The starting design was a 67-residue minibinder that laid two helices against a largely helical surface of its target, a bacterial four helix bundle protein. All structures and binding outcomes described here were predicted by computation, and none was measured in an assay.

Target sequence, possibly one domain of the protein: MKLDHEKLDVYCVALDFAVWAYTVCRSLKGLDRPMRDQLIQASQSNAQNIAEGCGKISAADRGRFLQIAGGSARECGAILDILGRCDVLDRETVLKGKNFLVRIVAMLTRMIEYGNLLREGEVEYEHVNENEHVNENEHEDQSGQLTQRETL

Starting binder sequence: MSDEENKKLHKLMKSDLKILFKAMQSALKAEDDDDDDDDDDDDDDDDAKIIKKISRSMRSQVQKFMS

Predicted structure:
Amino acid sequence: MKLDHEKLDVYCVALDFAVWAYTVCRSLKGLDRPMRDQLIQASQSNAQNIAEGCGKISAADRGRFLQIAGGSARECGAILDILGRCDVLDRETVLKGKNFLVRIVAMLTRMIEYGNLLREGEVEYEHVNENEHVNENEHEDQSGQLTQRETL
Amino acid sequence: MSDEENKKLHKLMKSDLKILFKAMQSALKAEDDDDDDDDDDDDDDDDAKIIKKISRSMRSQVQKFMS
């Protein structure tokens, strides 16, 4: 199952990122401690929400946790950007961290979209705006029999 | 993967993350404090080695479920 592999892949990458964040940030001191703590906390929240989502059977529940994880991953990116702009972390380090995060966000996005497709198969959620032309307004629907006339 | 195996894996992931992140928190607390003079063992990154060891163990357990 491709979803099962991606669940394990994103978990492992999130774990690697959390370990990386710790190893990079453990020596930050003084005025940099609050941002260090914020980065470490967000990296852990990302992994924890991935683990929570991967255990859910419901696609909707899984998507909810994966969306939270995605928010935490993006928070990590913002913190890394700030640390780089403040010259606390060098450019190479920031890029390495962002490399983890790009992979994580891409995997989370695909998993969330897959879950949305599964729900579409059960309960249709339509964006009326996009379907307006296709619907042609249905003038056939209030005349559903017209919709069933043969196609020519 | 079977439904039972997935539940086991999920439980393992959550438990392992708690252990790992608690180890990280303890290590950061120790580094933030002045501490005394001699954490002498043989190096200054014992906590990093422990965290890496835990991480490798977690990854090995996950791989077991992938087969």

Along the binder's first helix, Met13, Leu17, Phe21, Met24 and Leu28 formed a hydrophobic stripe that ran from target Tyr11, past Ala47 and Gln48, to Tyr22 and Ile40. Salt bridges flanked it, joining binder Lys14 to target Glu52 at one end and binder Glu31 and Asp32 to target arginines at the other. The second helix contributed Ile51, Met58, Val62 and Met66, while its Arg59 paired with target Asp16. Each design was made from the running best and compared with it.

## Design 1: positions 20 and 31

With alanine in place of Leu20 and tyrosine in place of Glu31, the binder's engagement with the target was predicted to be severely impaired. Leu20 had only grazed target Leu15 and Val19, whereas Glu31 had formed a salt bridge with target Arg26. Losing that charge pair may have mattered, but the variant could not be placed reliably, and neither replacement was tested alone.

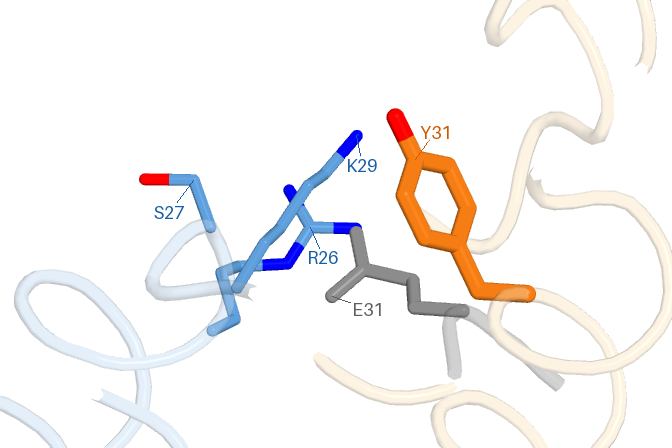
Tyrosine in place of Glu31, overlaid on the earlier pose near target Arg26, Ser27 and Lys29, with the old side chain gray, the new one orange and target residues blue. Here and below, any dashes link polar atoms that lie close in one sampled model; only those that persist from model to model count as bonds in the text.

## Design 2: position 55

The design with valine in place of Ser55 looked equivalent to the running best in predicted binding. Serine had lightly touched target Leu15 and Val19, and valine only brushed Val19, so the added hydrophobic surface apparently found little to bury against. Serine was retained.

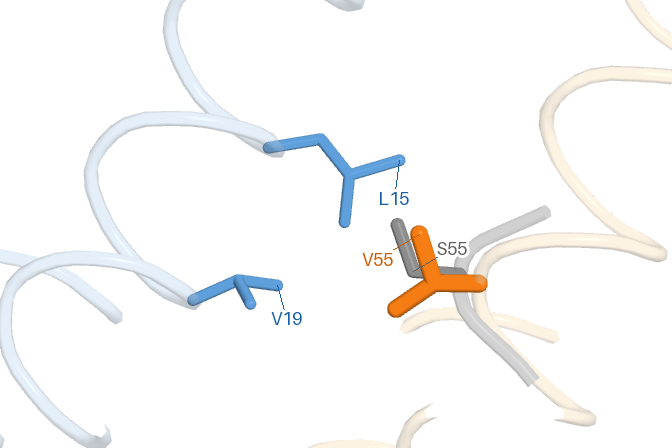
Valine in place of Ser55, with target Leu15 and Val19.

## Design 3: positions 21 and 28

As for leucine in place of Phe21 and tyrosine in place of Leu28, the modelled binding was far looser. Phe21 had rested against target Ala18, Gln44, Ala47 and Gln48, and Leu28 against target Tyr22, Arg26, Arg36 and Ile40. No dependable arrangement emerged for the variant. Leucine may have underfilled the space over the small alanines, or tyrosine may have fitted poorly among the larger side chains.

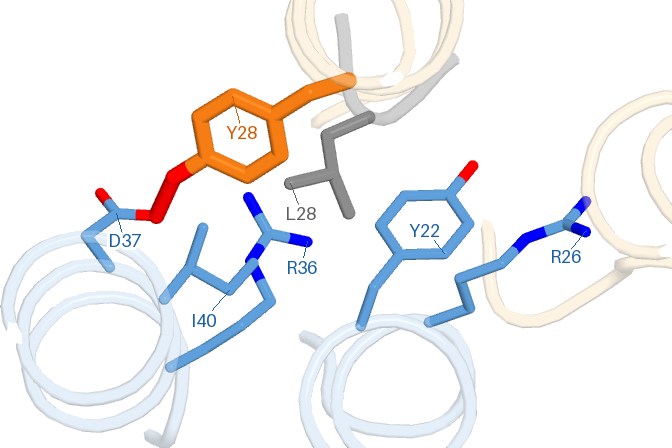
Tyrosine in place of Leu28, among target Tyr22, Arg26, Arg36, Asp37 and Ile40.

## Design 4: positions 20 and 44

When the binder took threonine in place of Leu20 and tyrosine in place of Asp44, its predicted engagement was impaired. Threonine kept a faint contact with target Leu15 but none with Val19. In the binder's loop, Tyr44 lay against target Arg26 and made a backbone hydrogen bond to it, where aspartate had scarcely reached. These added contacts did not explain the decline, which might reflect the lost negative charge or threonine's low helix propensity.

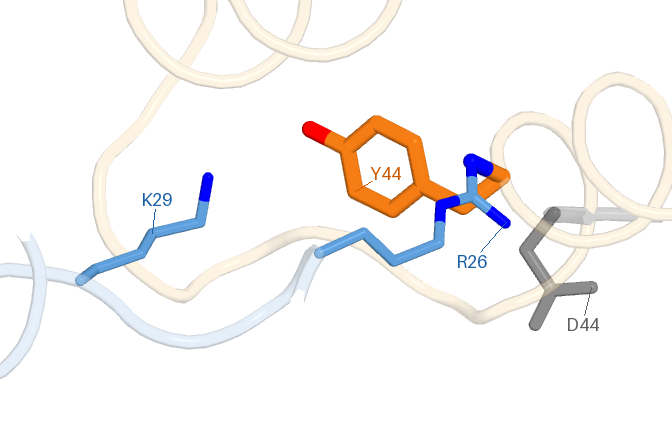
Tyrosine in place of Asp44, near target Arg26 and Lys29, with the old binder overlaid on the new pose.

## Design 5: position 1

Asparagine in place of Met1 appeared to make little difference to computed binding. The terminal methionine had made only a glancing contact with target Asp4, and asparagine held no persistent contact, suggesting that little depended on this position. The starting design remained the running best.

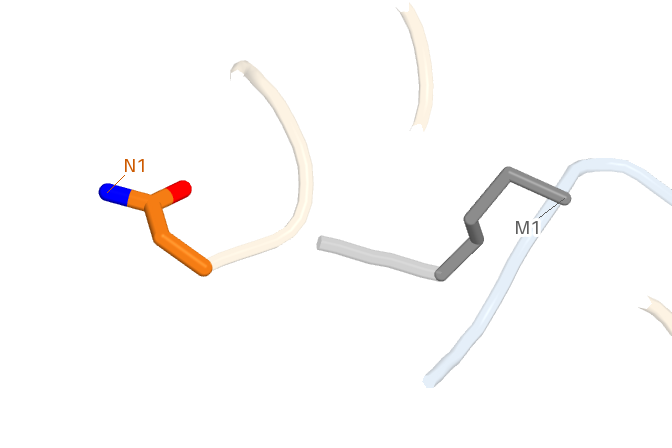
Asparagine in place of Met1, with the old binder overlaid on the new pose and no target residue near enough to draw.

## Design 6: position 48

For valine in place of Ala48, the prediction was tighter binding. Alanine, early in the second helix, had only skimmed target Tyr22 and Arg26. Valine settled against Arg26, and binder Asp44 gained a salt bridge to the same residue. The larger side chain plausibly supported the arginine's aliphatic stem and positioned its charged tip. This design became the running best.

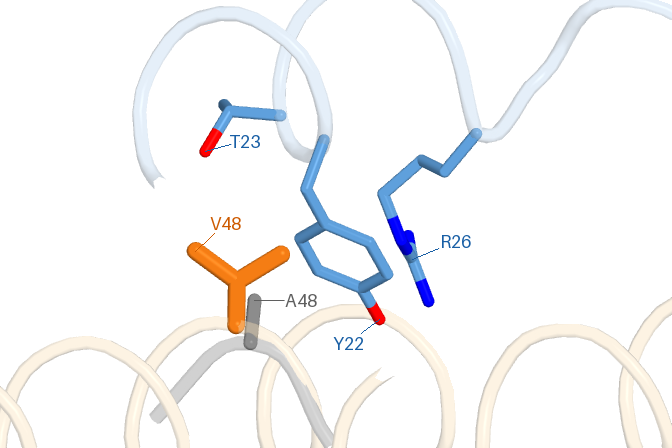
Valine in place of Ala48, with target Tyr22, Thr23 and Arg26.

## Design 7: positions 24 and 47

With glutamine in place of Met24 and leucine in place of Asp47, engagement was expected to weaken. Met24 had covered target Val19 and Tyr22; glutamine kept the Tyr22 contact and hydrogen-bonded to target Gln44 and the Ala18 backbone. Position 47 exchanged a salt bridge with target Arg26 for contact with Tyr22. Although binder Met13 and Glu31 also gained contacts, the gains apparently did not repay the lost charge pair or the burial of a polar amide.

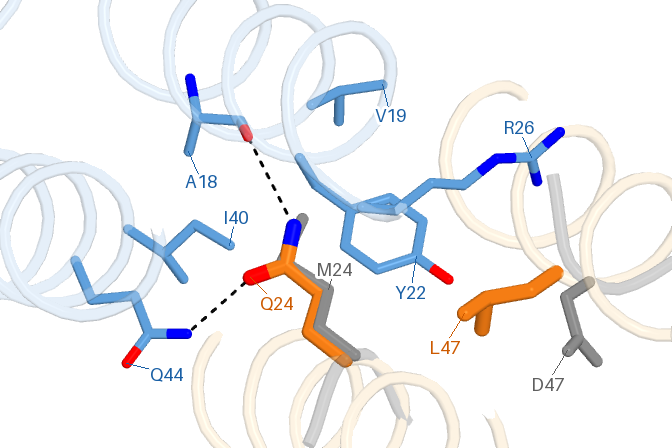
Glutamine in place of Met24 and leucine in place of Asp47, with target Ala18, Val19, Tyr22, Arg26, Ile40 and Gln44.

## Design 8: positions 25 and 44

The design with asparagine in place of Gln25 and glutamate in place of Asp44 looked like an improvement in predicted binding. Asn25 turned a marginal contact with target Gln44 into a hydrogen bond. Glu44 preserved the salt bridge, backbone hydrogen bond and close contact with target Arg26. The new hydrogen bond was a plausible cause, although its effect was not isolated. Both replacements were carried forward.

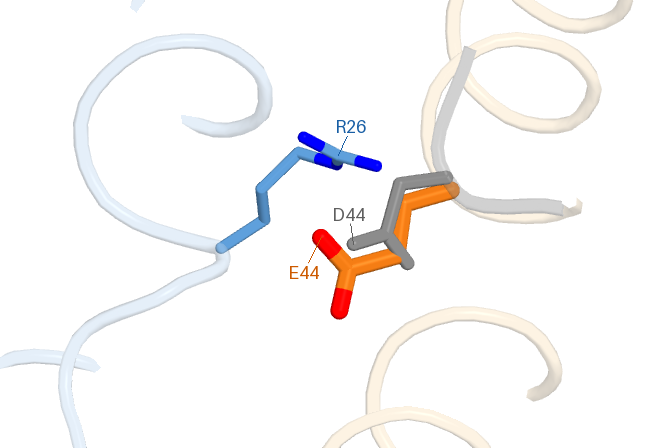
Glutamate in place of Asp44, beside target Arg26.

## Design 9: positions 17 and 21

In the case of proline in place of Leu17 and glutamate in place of Phe21, computed binding was far weaker. Both original residues had contacted target Ala47 and Gln48, with the leucine also reaching Tyr11, and the variant had no trustworthy placement. Proline probably disturbed the first helix, while glutamate would have brought a charge to a site previously covered by an aromatic ring.

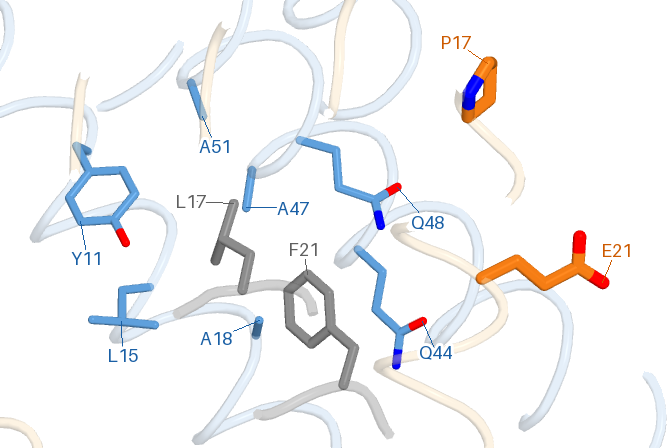
Proline in place of Leu17 and glutamate in place of Phe21, overlaid on the earlier pose near target Tyr11, Ala18, Gln44, Ala47 and Gln48.

## Design 10: positions 28 and 32

Given tyrosine in place of Leu28 and glutamate in place of Asp32, the binder was predicted to engage much less well. Tyr28 hydrogen-bonded to target Arg36 and Asp37 but gave up leucine's contacts with Tyr22 and Arg26. Glu32, despite its unchanged charge, lost the salt bridges to target Arg33 and Arg36. Binder Ala27 and Glu31 also lost contacts, suggesting that the larger side chains displaced this end of the helix.

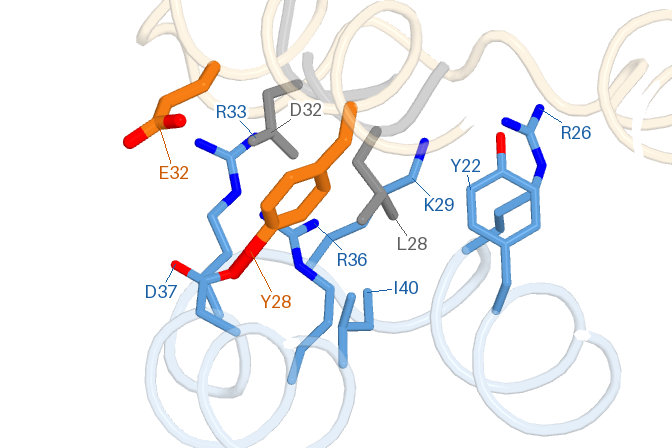
Tyrosine in place of Leu28 and glutamate in place of Asp32, with target Tyr22, Arg26, Arg33, Arg36, Asp37 and Ile40.

## Design 11: positions 9 and 44

Glutamine in place of Leu9 with arginine in place of Glu44 amounted to a large step backward in modelled binding. Position 9 shifted its contact from target Leu8 to Leu3. Arg44 kept only the backbone hydrogen bond to target Arg26, and binder Ile51 lost its hold on target Val19. Repulsion between the arginines and reduced hydrophobic contact could each have contributed.

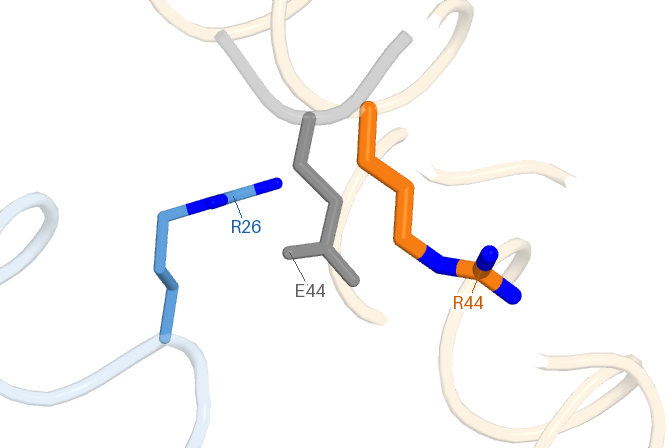
Arginine in place of Glu44, beside target Arg26.

## Design 12: positions 14 and 58

As for methionine in place of Lys14 and alanine in place of Met58, the modelled binding was tighter. Met14 gave up the salt bridge to target Glu52 but lay against both Ala51 and Glu52, a patch that may suit a flexible nonpolar chain. Ala58 only grazed target Tyr11 and Leu15, where methionine had sat against Leu15. Binder Asp3, Asn6 and His10 gained interactions with target Ile57, Lys7 and Glu52, respectively, while binder Met66 left target His5. Either replacement might have let the binder reseat, and both entered the running best.

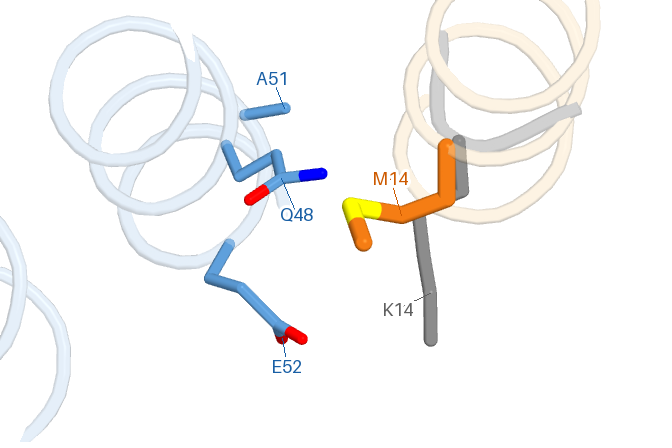
Methionine in place of Lys14, with target Gln48, Ala51 and Glu52.

## Design 13: positions 45 and 62

With glutamate in place of Asp45 and serine in place of Val62, predicted engagement fell sharply. Position 45 had no lasting target contact in either form. Val62 had fitted against target Leu8 and Tyr11, whereas serine merely brushed Leu8 and Cys12, and the interactions just gained by binder Asp3, Asn6 and His10 disappeared. Loss of the hydrophobic valine was therefore the likelier cause.

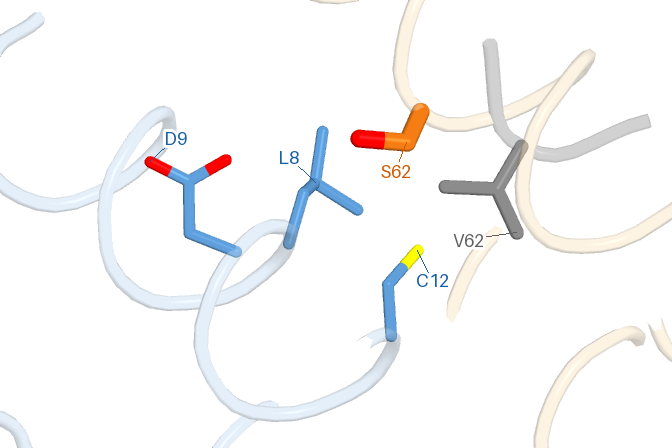
Serine in place of Val62, near target Leu8, Asp9 and Cys12, with the old binder overlaid on the new pose.

## Design 14: positions 24 and 55

The design with tyrosine in place of Met24 and leucine in place of Ser55 looked like a major setback for predicted binding. Tyr24 left target Val19, contacted Ala18, Tyr22 and Ile40, and hydrogen-bonded to Ser43 and the Ala18 backbone. Leu55 made fuller contact with target Leu15 and Val19 than serine had, but binder Phe21 lost target Gln48. Crowding was possible, though the contacts alone did not explain so large a decline.

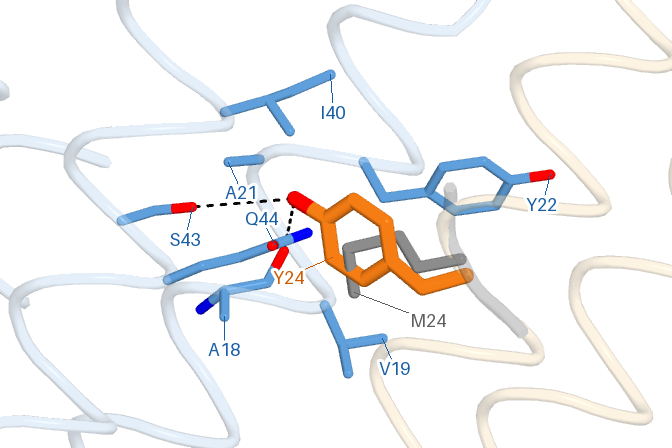
Tyrosine in place of Met24, among target Ala18, Val19, Tyr22, Ile40, Ser43 and Gln44.

## Design 15: positions 44 and 58

For isoleucine in place of Glu44 and arginine in place of Ala58, the prediction was much looser binding. Ile44 lost the salt bridge and most contact with target Arg26, and Arg58 found no stable partner on the target. Binder His10 lost its hydrogen bond to target Glu52, and binder Asp32 approached the like-charged target Asp37. Poorer charge pairing was a plausible contributor.

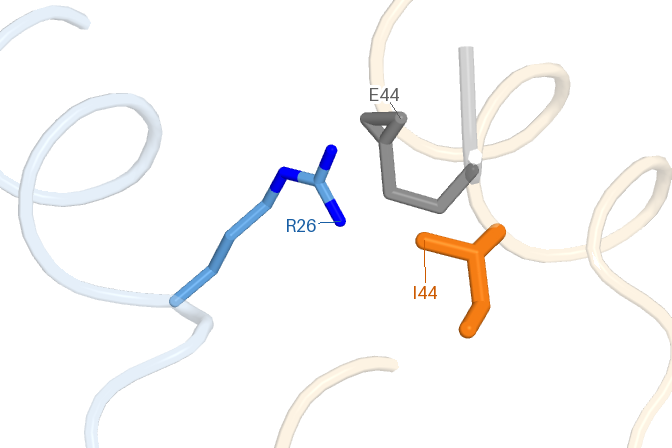
Isoleucine in place of Glu44, beside target Arg26, with the old binder overlaid on the new pose.

## Design 16: positions 32 and 51

When the binder took tyrosine in place of Asp32 and glutamine in place of Ile51, engagement was expected to be greatly impaired. Asp32 had bridged target Arg33 and Arg36, and Ile51 had covered target Val19 and Tyr22. The variant's position was too uncertain to assign contacts, but losing either the charge or the hydrophobic cover could have been responsible.

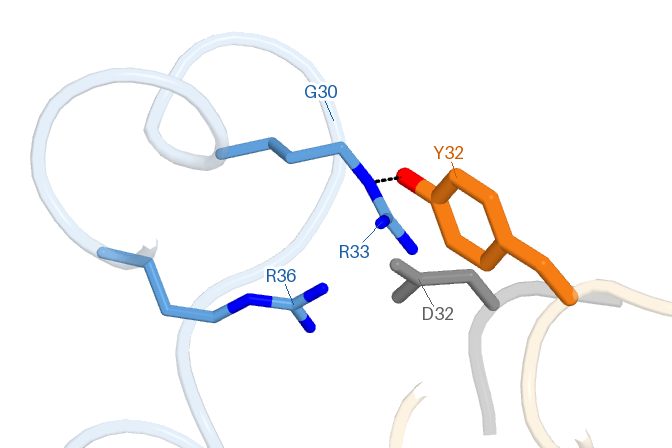
Tyrosine in place of Asp32, with target Gly30, Arg33 and Arg36.

## The final design and the target's preferences

Design 12 was the best overall, with a confidently modelled interface and far better predicted binding than the start. It carried methionine in place of Lys14, asparagine in place of Gln25, glutamate in place of Asp44, valine in place of Ala48 and alanine in place of Met58.

Final binder sequence: MSDEENKKLHKLMMSDLKILFKAMNSALKAEDDDDDDDDDDDDEDDDVKIIKKISRSARSQVQKFMS

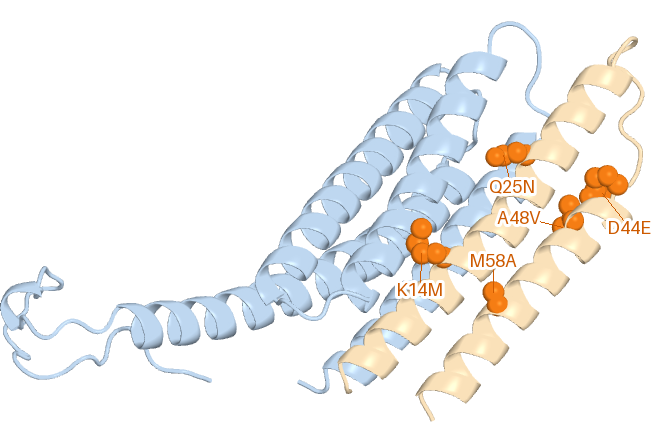
The final complex, with the target pale blue, the binder pale orange and the side chains that differ from the start as orange spheres.

The predictions favored a hydrophobic core of binder Leu17, Phe21, Met24 and Leu28, supported by Ile51 over target Val19 and Tyr22 and by Val62 over target Leu8 and Tyr11. They also favored acidic residues facing the target's arginines: binder Asp32 for Arg33 and Arg36, and binder Glu44 and Asp47 for Arg26, with the nonpolar Val48 alongside. At the edges, the preferred binder combined a nonpolar Met14, a short amide at position 25 and a small residue at position 58.

Only Val48 improved predicted binding as a lone replacement, so the other preferences were inferred from paired changes. On that evidence, the changes to avoid were proline within the first helix, polar or charged residues in the core, a smaller residue at position 21, tyrosine at 24 or 28, a longer or neutral side chain at 32, and loss of the acid at 44. Additional hydrogen bonds were not favored where they came at the expense of core contacts.